Fitting a nanobody to a bacterial cupin

The nanobody covers a patch of strands and connecting loops on a bacterial Cupin type-2 domain-containing protein, where hydrophobic and aromatic side chains lie among charged ones. Every structure and binding outcome here comes from computation, not experiment.

Target sequence: MSTPAKPTVFIDNDRVVVTEWRFAPGASTGWHRHGHDYVVVPLMDGKVKLLTKDGETLAEMKKGVPYYRSEGVEHDVINANDGEYAFIEIELK

Starting binder: DVQLVESGGGLVQPGGSLRLSCAASGRGISSYDLGWFRQAPGKEREFIGAIDRHNGNLYYALSEYGRFTISRDNSKNTLYLQMNSLRPEDTAVYYCAATSDDNPLEKEYYGYWGQGTLVTVSS

Modelled complex:
Amino acid sequence: MSTPAKPTVFIDNDRVVVTEWRFAPGASTGWHRHGHDYVVVPLMDGKVKLLTKDGETLAEMKKGVPYYRSEGVEHDVINANDGEYAFIEIELK
Amino acid sequence: DVQLVESGGGLVQPGGSLRLSCAASGRGISSYDLGWFRQAPGKEREFIGAIDRHNGNLYYALSEYGRFTISRDNSKNTLYLQMNSLRPEDTAVYYCAATSDDNPLEKEYYGYWGQGTLVTVSS
């Protein structure tokens, strides 16, 4: 079993949910499906492992360089760094 | 709409290298997330890797990490796959693909596909 990632909700209003996700080494979000389109803003350079129904993928993340994903993404996100990792997730209602 | 044509496949010895090209026509490739997939006989089409159109971030299937490199040249409207240290199990038809659905890691979101190019790795 992997250590769960720690979410902290900073904003939850009629338009957005803004959550910081913080990961100890090897921690994971667990398998989940996104109910909204979302933006991820990495808080530091690093790597995440993404488990999807199409396999395991390694993604390199760049501090402050955001990416956008559509509603319906279903995956598990795992910290692939030796140290702590974190990003901001902005879900669009 | 975009049309995609793969080239560069062929027979290669184990340990060898190949560079595949994917030439696009119609809409420019900068409008799409672009991916490489492959399909071995009797198996489902599998994800190899992708490049995000917005920021150029690269994603690679973990099983092939370090052996394959994806790049693009927007001015030539071309996506590339550099394959090194090839093994017999890399034998497959290789496909390039494009999506505008902002989910480049899953094959179901890709709406545009090339016809494929065969890579055979055999001694």

Numbering is sequential along each chain, not by an antibody scheme. Target residues are labelled as such; all others are the binder's. At the start, D52 and Y59 in CDR2 make polar contacts with target R69, and the framework pairs its backbone with target E56 and L58. CDR3 reaches from target K53 and D54 to target Y68 and V73. Each variant is compared with the running best, initially this design.

Is N103P/K107P an upgrade or a downgrade for binding?

Result: A large predicted downgrade. In CDR3, N103 rests on target V73, while K107 makes a salt bridge and a backbone hydrogen bond with target D54. The variant cannot be placed reliably. Proline restricts the backbone and lacks an amide hydrogen, so either swap may distort the loop.

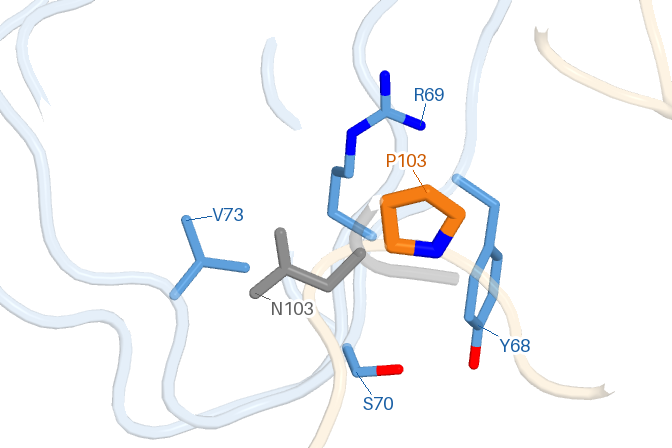
N103P laid onto the earlier pose, with the old side chain gray, the new one orange, and target Y68, R69, S70 and V73 blue. Each close-up shows one of several predicted models, with close polar atoms joined by dashes; the text follows the consensus of the predictions, so the two can differ.

Is binding better after Y59F/D102S/E106S, or not?

Result: Not; it is predicted to be worse. F59 gains target L50 but cannot hydrogen-bond to target R69. In CDR3, S102 keeps the backbone bond to target S70, while the salt bridges from positions 106 and 107 to target K53 and D54 disappear. These polar losses may share the blame.

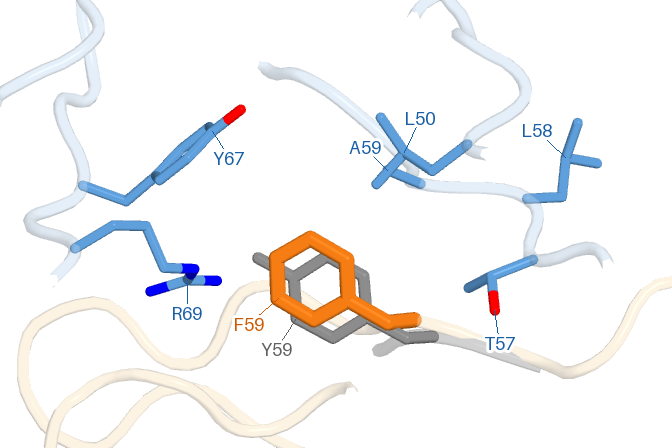
Y59F beside target L50, T57, A59 and R69.

Does the binder bind better with N57G/P104S?

Result: No, it is modelled as worse. N57 in CDR2 only grazes target E60 and K62, while P104 in CDR3 lies against target R69. Neither replacement holds a contact. Backbone bonds to target S70 and E108's salt bridge to target K53 also go, suggesting a looser CDR3.

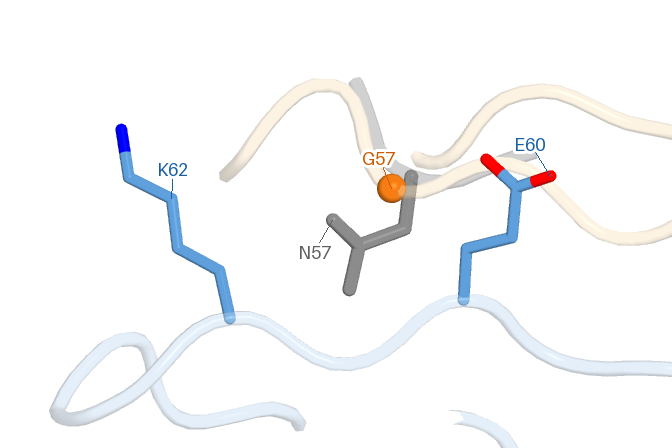
N57G near target E60 and K62.

Is Y59F alone beneficial, detrimental or neutral?

Result: Detrimental, by prediction. The ring still covers target T57 and A59, but removing its hydroxyl removes the hydrogen bond to target R69. That loss, with no new packing in return, probably explains the decline.

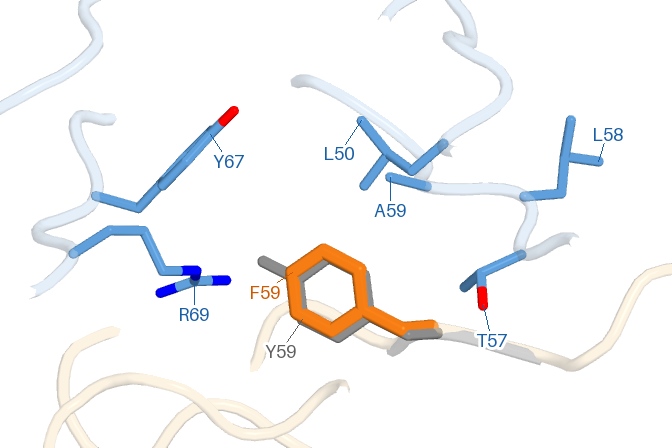
Y59F with target T57, A59 and R69.

Is D102Y/L105I an upgrade or a downgrade?

Result: A predicted upgrade, and both swaps carry forward. Y102 lies against target R69 as well as Y68, and the branched I105 extends from target L50 to T52 and T57. Binder L58 gains a backbone bond with target E60. Together these seem to outweigh losing position 102's backbone bond to target S70 and K107's salt bridge, though neither swap is isolated.

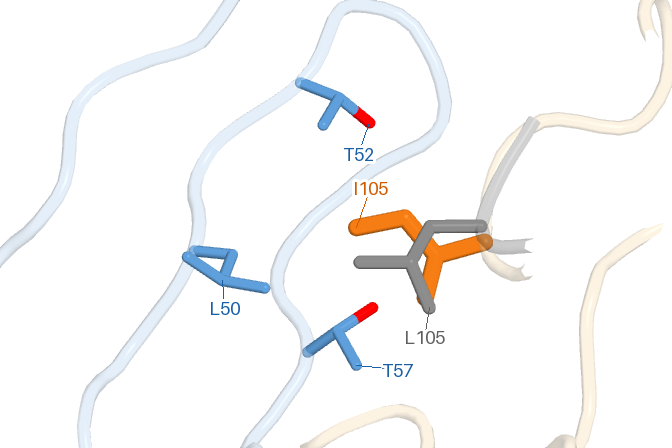
L105I among target L50, T52 and T57.

On this running best, is binding better after Y59F, or not?

Result: Better, the prediction says, and F59 is kept. The hydrogen bond to target R69 goes again, but now the ring trades target T57 for the more hydrophobic L50. Nearby, N57 bonds to the backbone of target P66, and binder L58 and Y60 settle against target E60. The earlier CDR3 swaps apparently change which ring fits here.

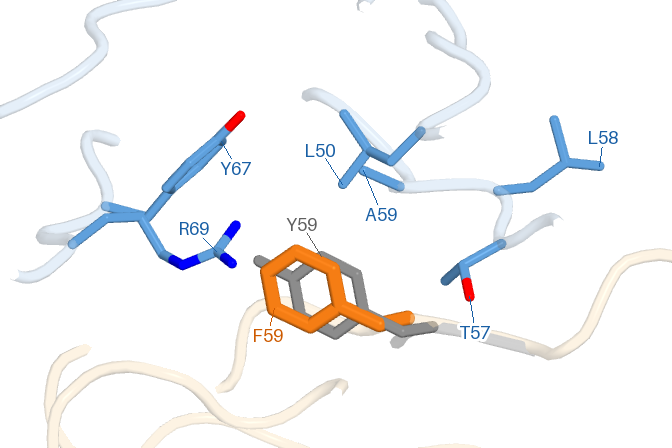
Y59F amid target L50, T57, A59 and R69.

Does the binder bind better with N57M/K107R/G111D?

Result: No, predicted binding is about the same, and the running best stays. M57 exchanges the bond to target P66 for packing against target Y67. R107 preserves the backbone bond to target D54, and D111 in CDR3, like the glycine, makes no lasting contact. Small gains and losses may cancel.

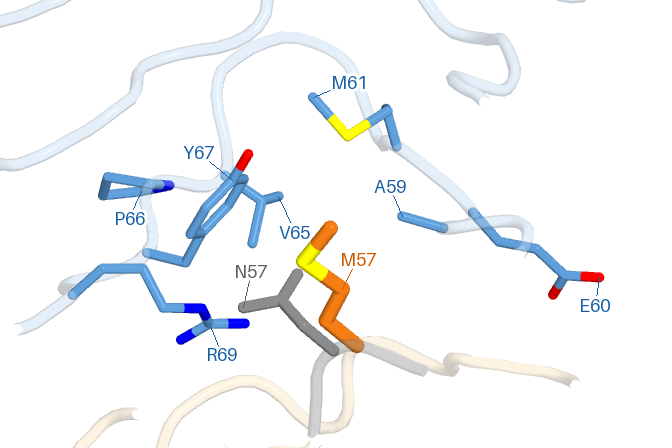
N57M near target M61, V65, P66 and Y67.

Which label fits G56D/N57M/P104Y: beneficial, detrimental or neutral?

Result: Beneficial in the model, and all three swaps carry forward. M57 gives up the bond to target P66 and nestles against target M61, V65 and Y67, a patch suited to a flexible hydrophobic chain. Y104 keeps contact with target R69 and adds a hydrogen bond to the backbone of target Y68. D56 in CDR2 just brushes target K62. Elsewhere, F59 gains target Y67 while I105 leaves target L50. The credit belongs to the set.

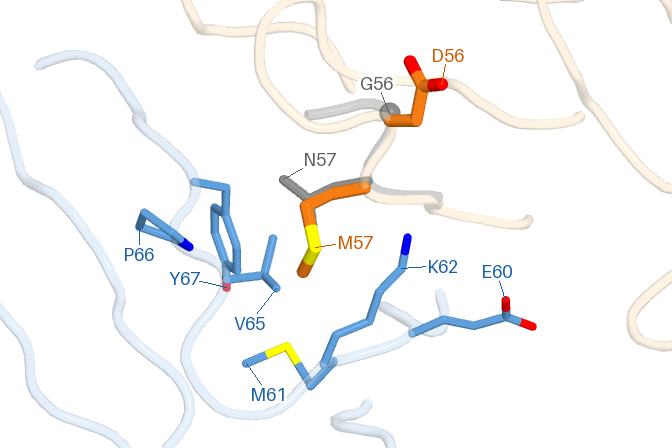
N57M and G56D with target M61, K62, V65 and Y67.

Is D52M/L58N/N103Q an upgrade or a downgrade?

Result: A large computed downgrade. D52 by now only skims target P66 and Y67, whereas M52 presses on the latter. Q103 adds contacts with target S70 and E71. N58 keeps the backbone bond to target E60 but loses leucine's packing there. That may matter, but the contacts do not explain so steep a fall.

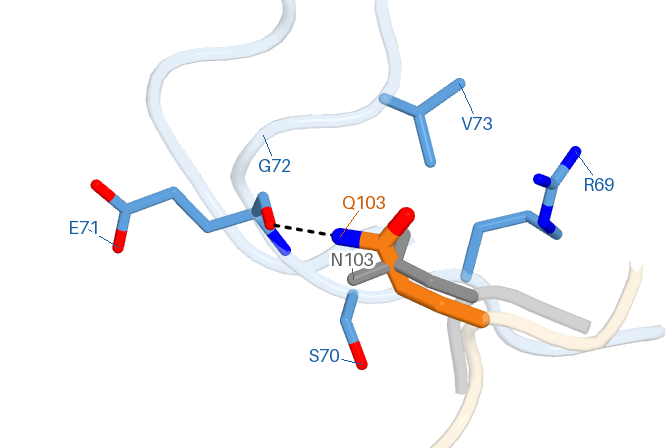
N103Q beside target S70, E71 and V73.

Is binding better after L58Q/Y104R, or not?

Result: Not; it is predicted to be far worse. Q58 loses the packing against target E60. R104 loses the bond to target Y68 and only skirts target R69 through V73, perhaps repelled by that arginine's like charge. Y102 also lets go of target R69.

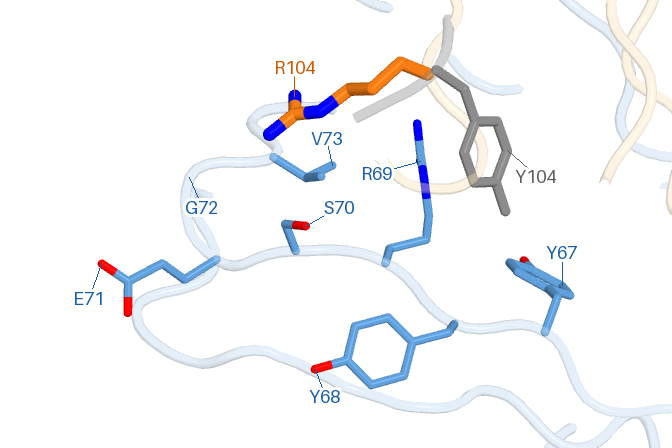
Y104R alongside target Y68, R69, S70 and V73.

Does the binder bind better with F59Y/Y102D/I105L?

Result: No, it is modelled as far worse. Y59 loses target Y67, and L105 makes only glancing contacts where isoleucine rests on target T57. In the running best, Y102 has backbone hydrogen bonds to target R69 and S70; D102 has neither. Y104's bond to target Y68 also goes, suggesting that these positions support one another.

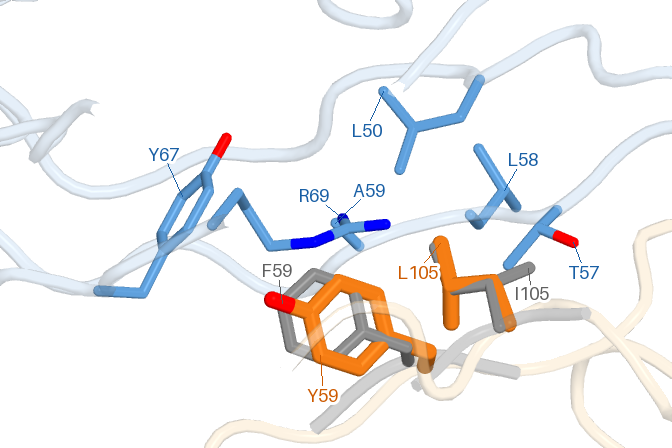
F59Y and I105L with target L50, T57, A59 and Y67.

Is F59Y/Y104W beneficial, detrimental or neutral?

Result: Strongly detrimental, by prediction. Y59 again loses target Y67, and M57 slips off target V65. W104 still covers target R69 but makes no bond to the backbone of target Y68. Aromatic character alone seems insufficient for this pair of positions.

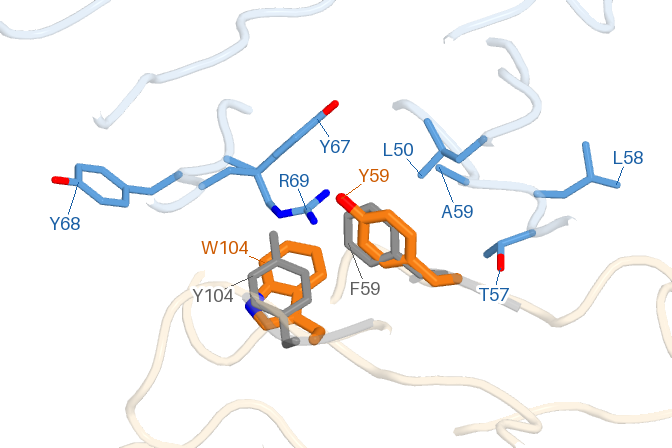
F59Y and Y104W with target L50, Y67, Y68 and R69.

Is M57N/Y102D/Y104F an upgrade or a downgrade?

Result: A predicted downgrade. N57 recovers its bond to target P66 but leaves target M61 and V65. D102 loses target S70, and F104, lacking a hydroxyl, loses the bond to target Y68. New contacts from N103 apparently fail to compensate.

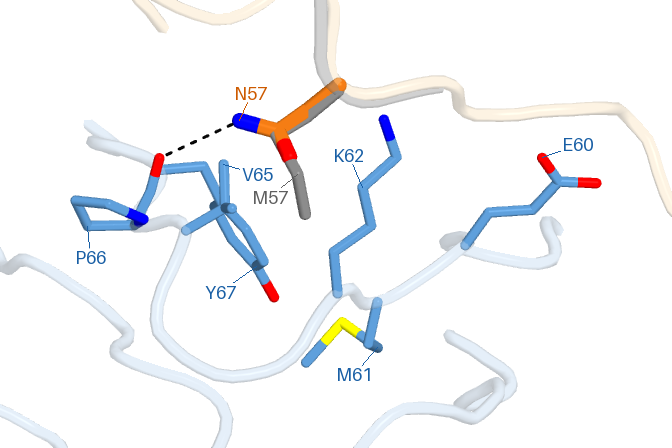
M57N beside target M61, V65, P66 and Y67.

Is binding better after D56F/F59L/Y104F, or not?

Result: Not; computed binding is much worse. F56 finds target K62 and V65, but the smaller L59 loses target L50 and Y67, and F104 has no stable contact. The binder shifts, and N55 in CDR2 detaches from target V65 and P66. The new packing may come at the expense of the wider fit.

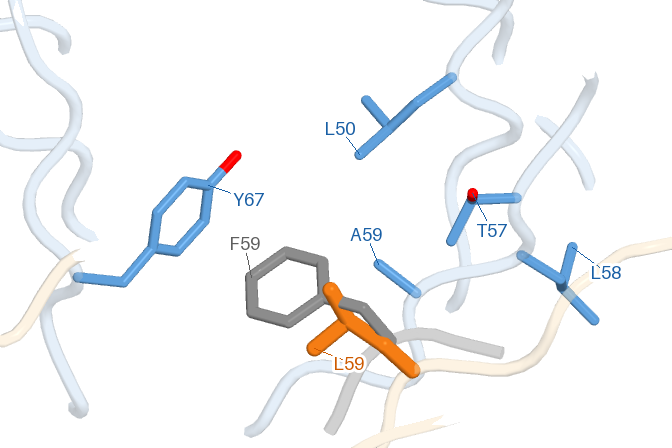
F59L among target L50, T57, A59 and Y67.

Does the binder bind better with D52E/L58I?

Result: No, it is predicted to be far worse. The longer E52 reaches target Y67, while I58 retains the backbone bond to target E60 without packing there. Both swaps preserve chemical character, so shape probably matters at one or both sites.

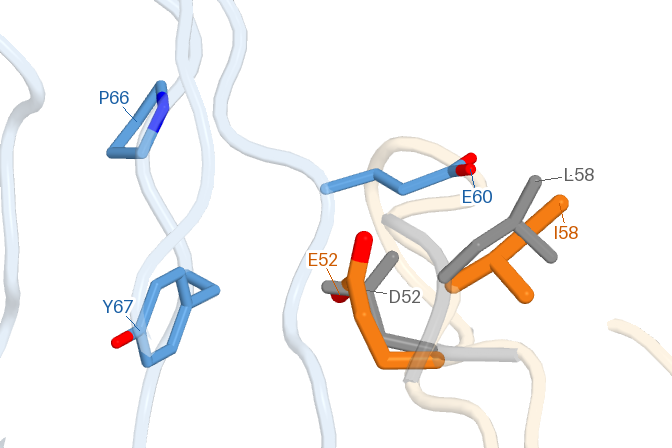
L58I and D52E with target E60, P66 and Y67.

Which label fits D52R: beneficial, detrimental or neutral?

Result: Strongly detrimental in the model. D52 touches target P66 and Y67 only lightly, yet arginine leaves the binder without a dependable placement. A long, positive side chain may crowd this spot or be repelled by target R69.

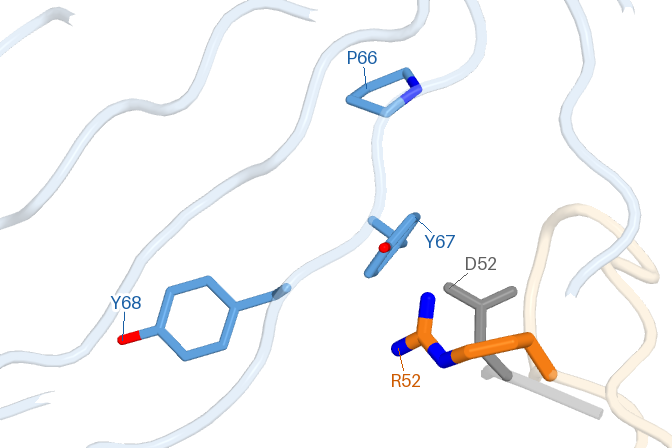
D52R near target P66, Y67 and Y68.

Is F59L/Y102W an upgrade or a downgrade?

Result: A large predicted downgrade. L59 again trades target L50 and Y67 for T57. W102 stays against target Y68 and R69 but loses the backbone bonds to target R69 and S70, and Y104 loses its hydrogen bond too. Leucine may underfill one site while tryptophan unsettles the other.

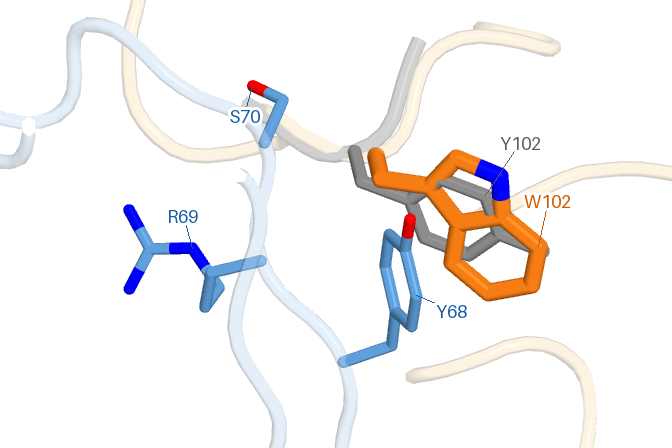
Y102W beside target Y68, R69 and S70.

Is binding better after D101G/Y102D, or not?

Result: Not; it is expected to be worse. D101 in CDR3 merely grazes target S70, and glycine holds no contact. D102 keeps target Y68 and R69 but loses the packing and backbone bond at target S70. N103 picks up a bond there, seemingly too little in return.

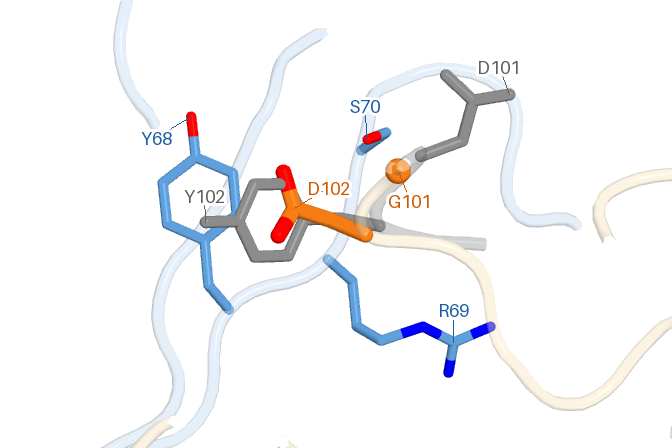
Y102D and D101G with target Y68, R69 and S70.

The overall best carries G56D/N57M/Y59F/D102Y/P104Y/L105I. It is predicted to bind far better than the start, with a confidently modelled interface.

Final binder: DVQLVESGGGLVQPGGSLRLSCAASGRGISSYDLGWFRQAPGKEREFIGAIDRHNDMLFYALSEYGRFTISRDNSKNTLYLQMNSLRPEDTAVYYCAATSDYNYIEKEYYGYWGQGTLVTVSS

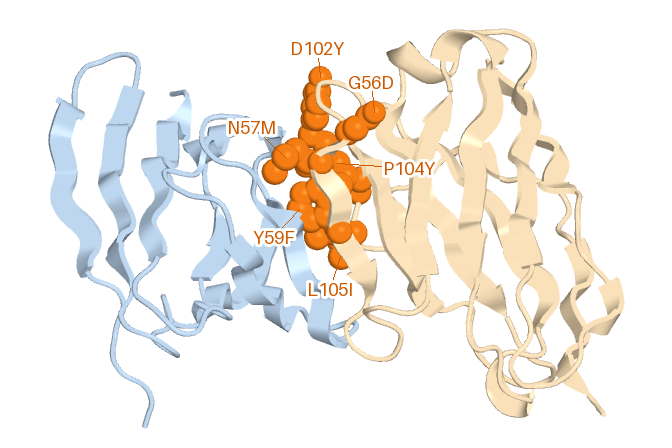
The final complex, with the target pale blue, the binder pale orange and the side chains that differ from the start as orange spheres.

The predictions favor a binder that pairs backbones with the target strand, joining binder L58, Y60 and L62 to target E60, L58 and E56, respectively. Framework F47 and Y65 pack alongside. In CDR2 they favor hydrophobic side chains: methionine at 57 against target M61, V65 and Y67, and phenylalanine at 59 against target L50, A59 and Y67. The preference for F59 appears only once Y102 and I105 are present.

In CDR3 they favor tyrosines at 102 and 104, combining packing and hydrogen bonds around target Y68, R69 and S70, with isoleucine at 105 against target T57. N55 on target V65 and P66, N103 on target V73 and E108's salt bridge to target K53 persist from the start.

The predictions disfavor larger residues at 52, especially arginine, replacing leucine at 58, shrinking 59 to leucine, replacing the tyrosines at 102 and 104, and introducing prolines at 103 and 107. Most of these preferences come from swaps made together, so they apply more securely to the combinations than to any single position.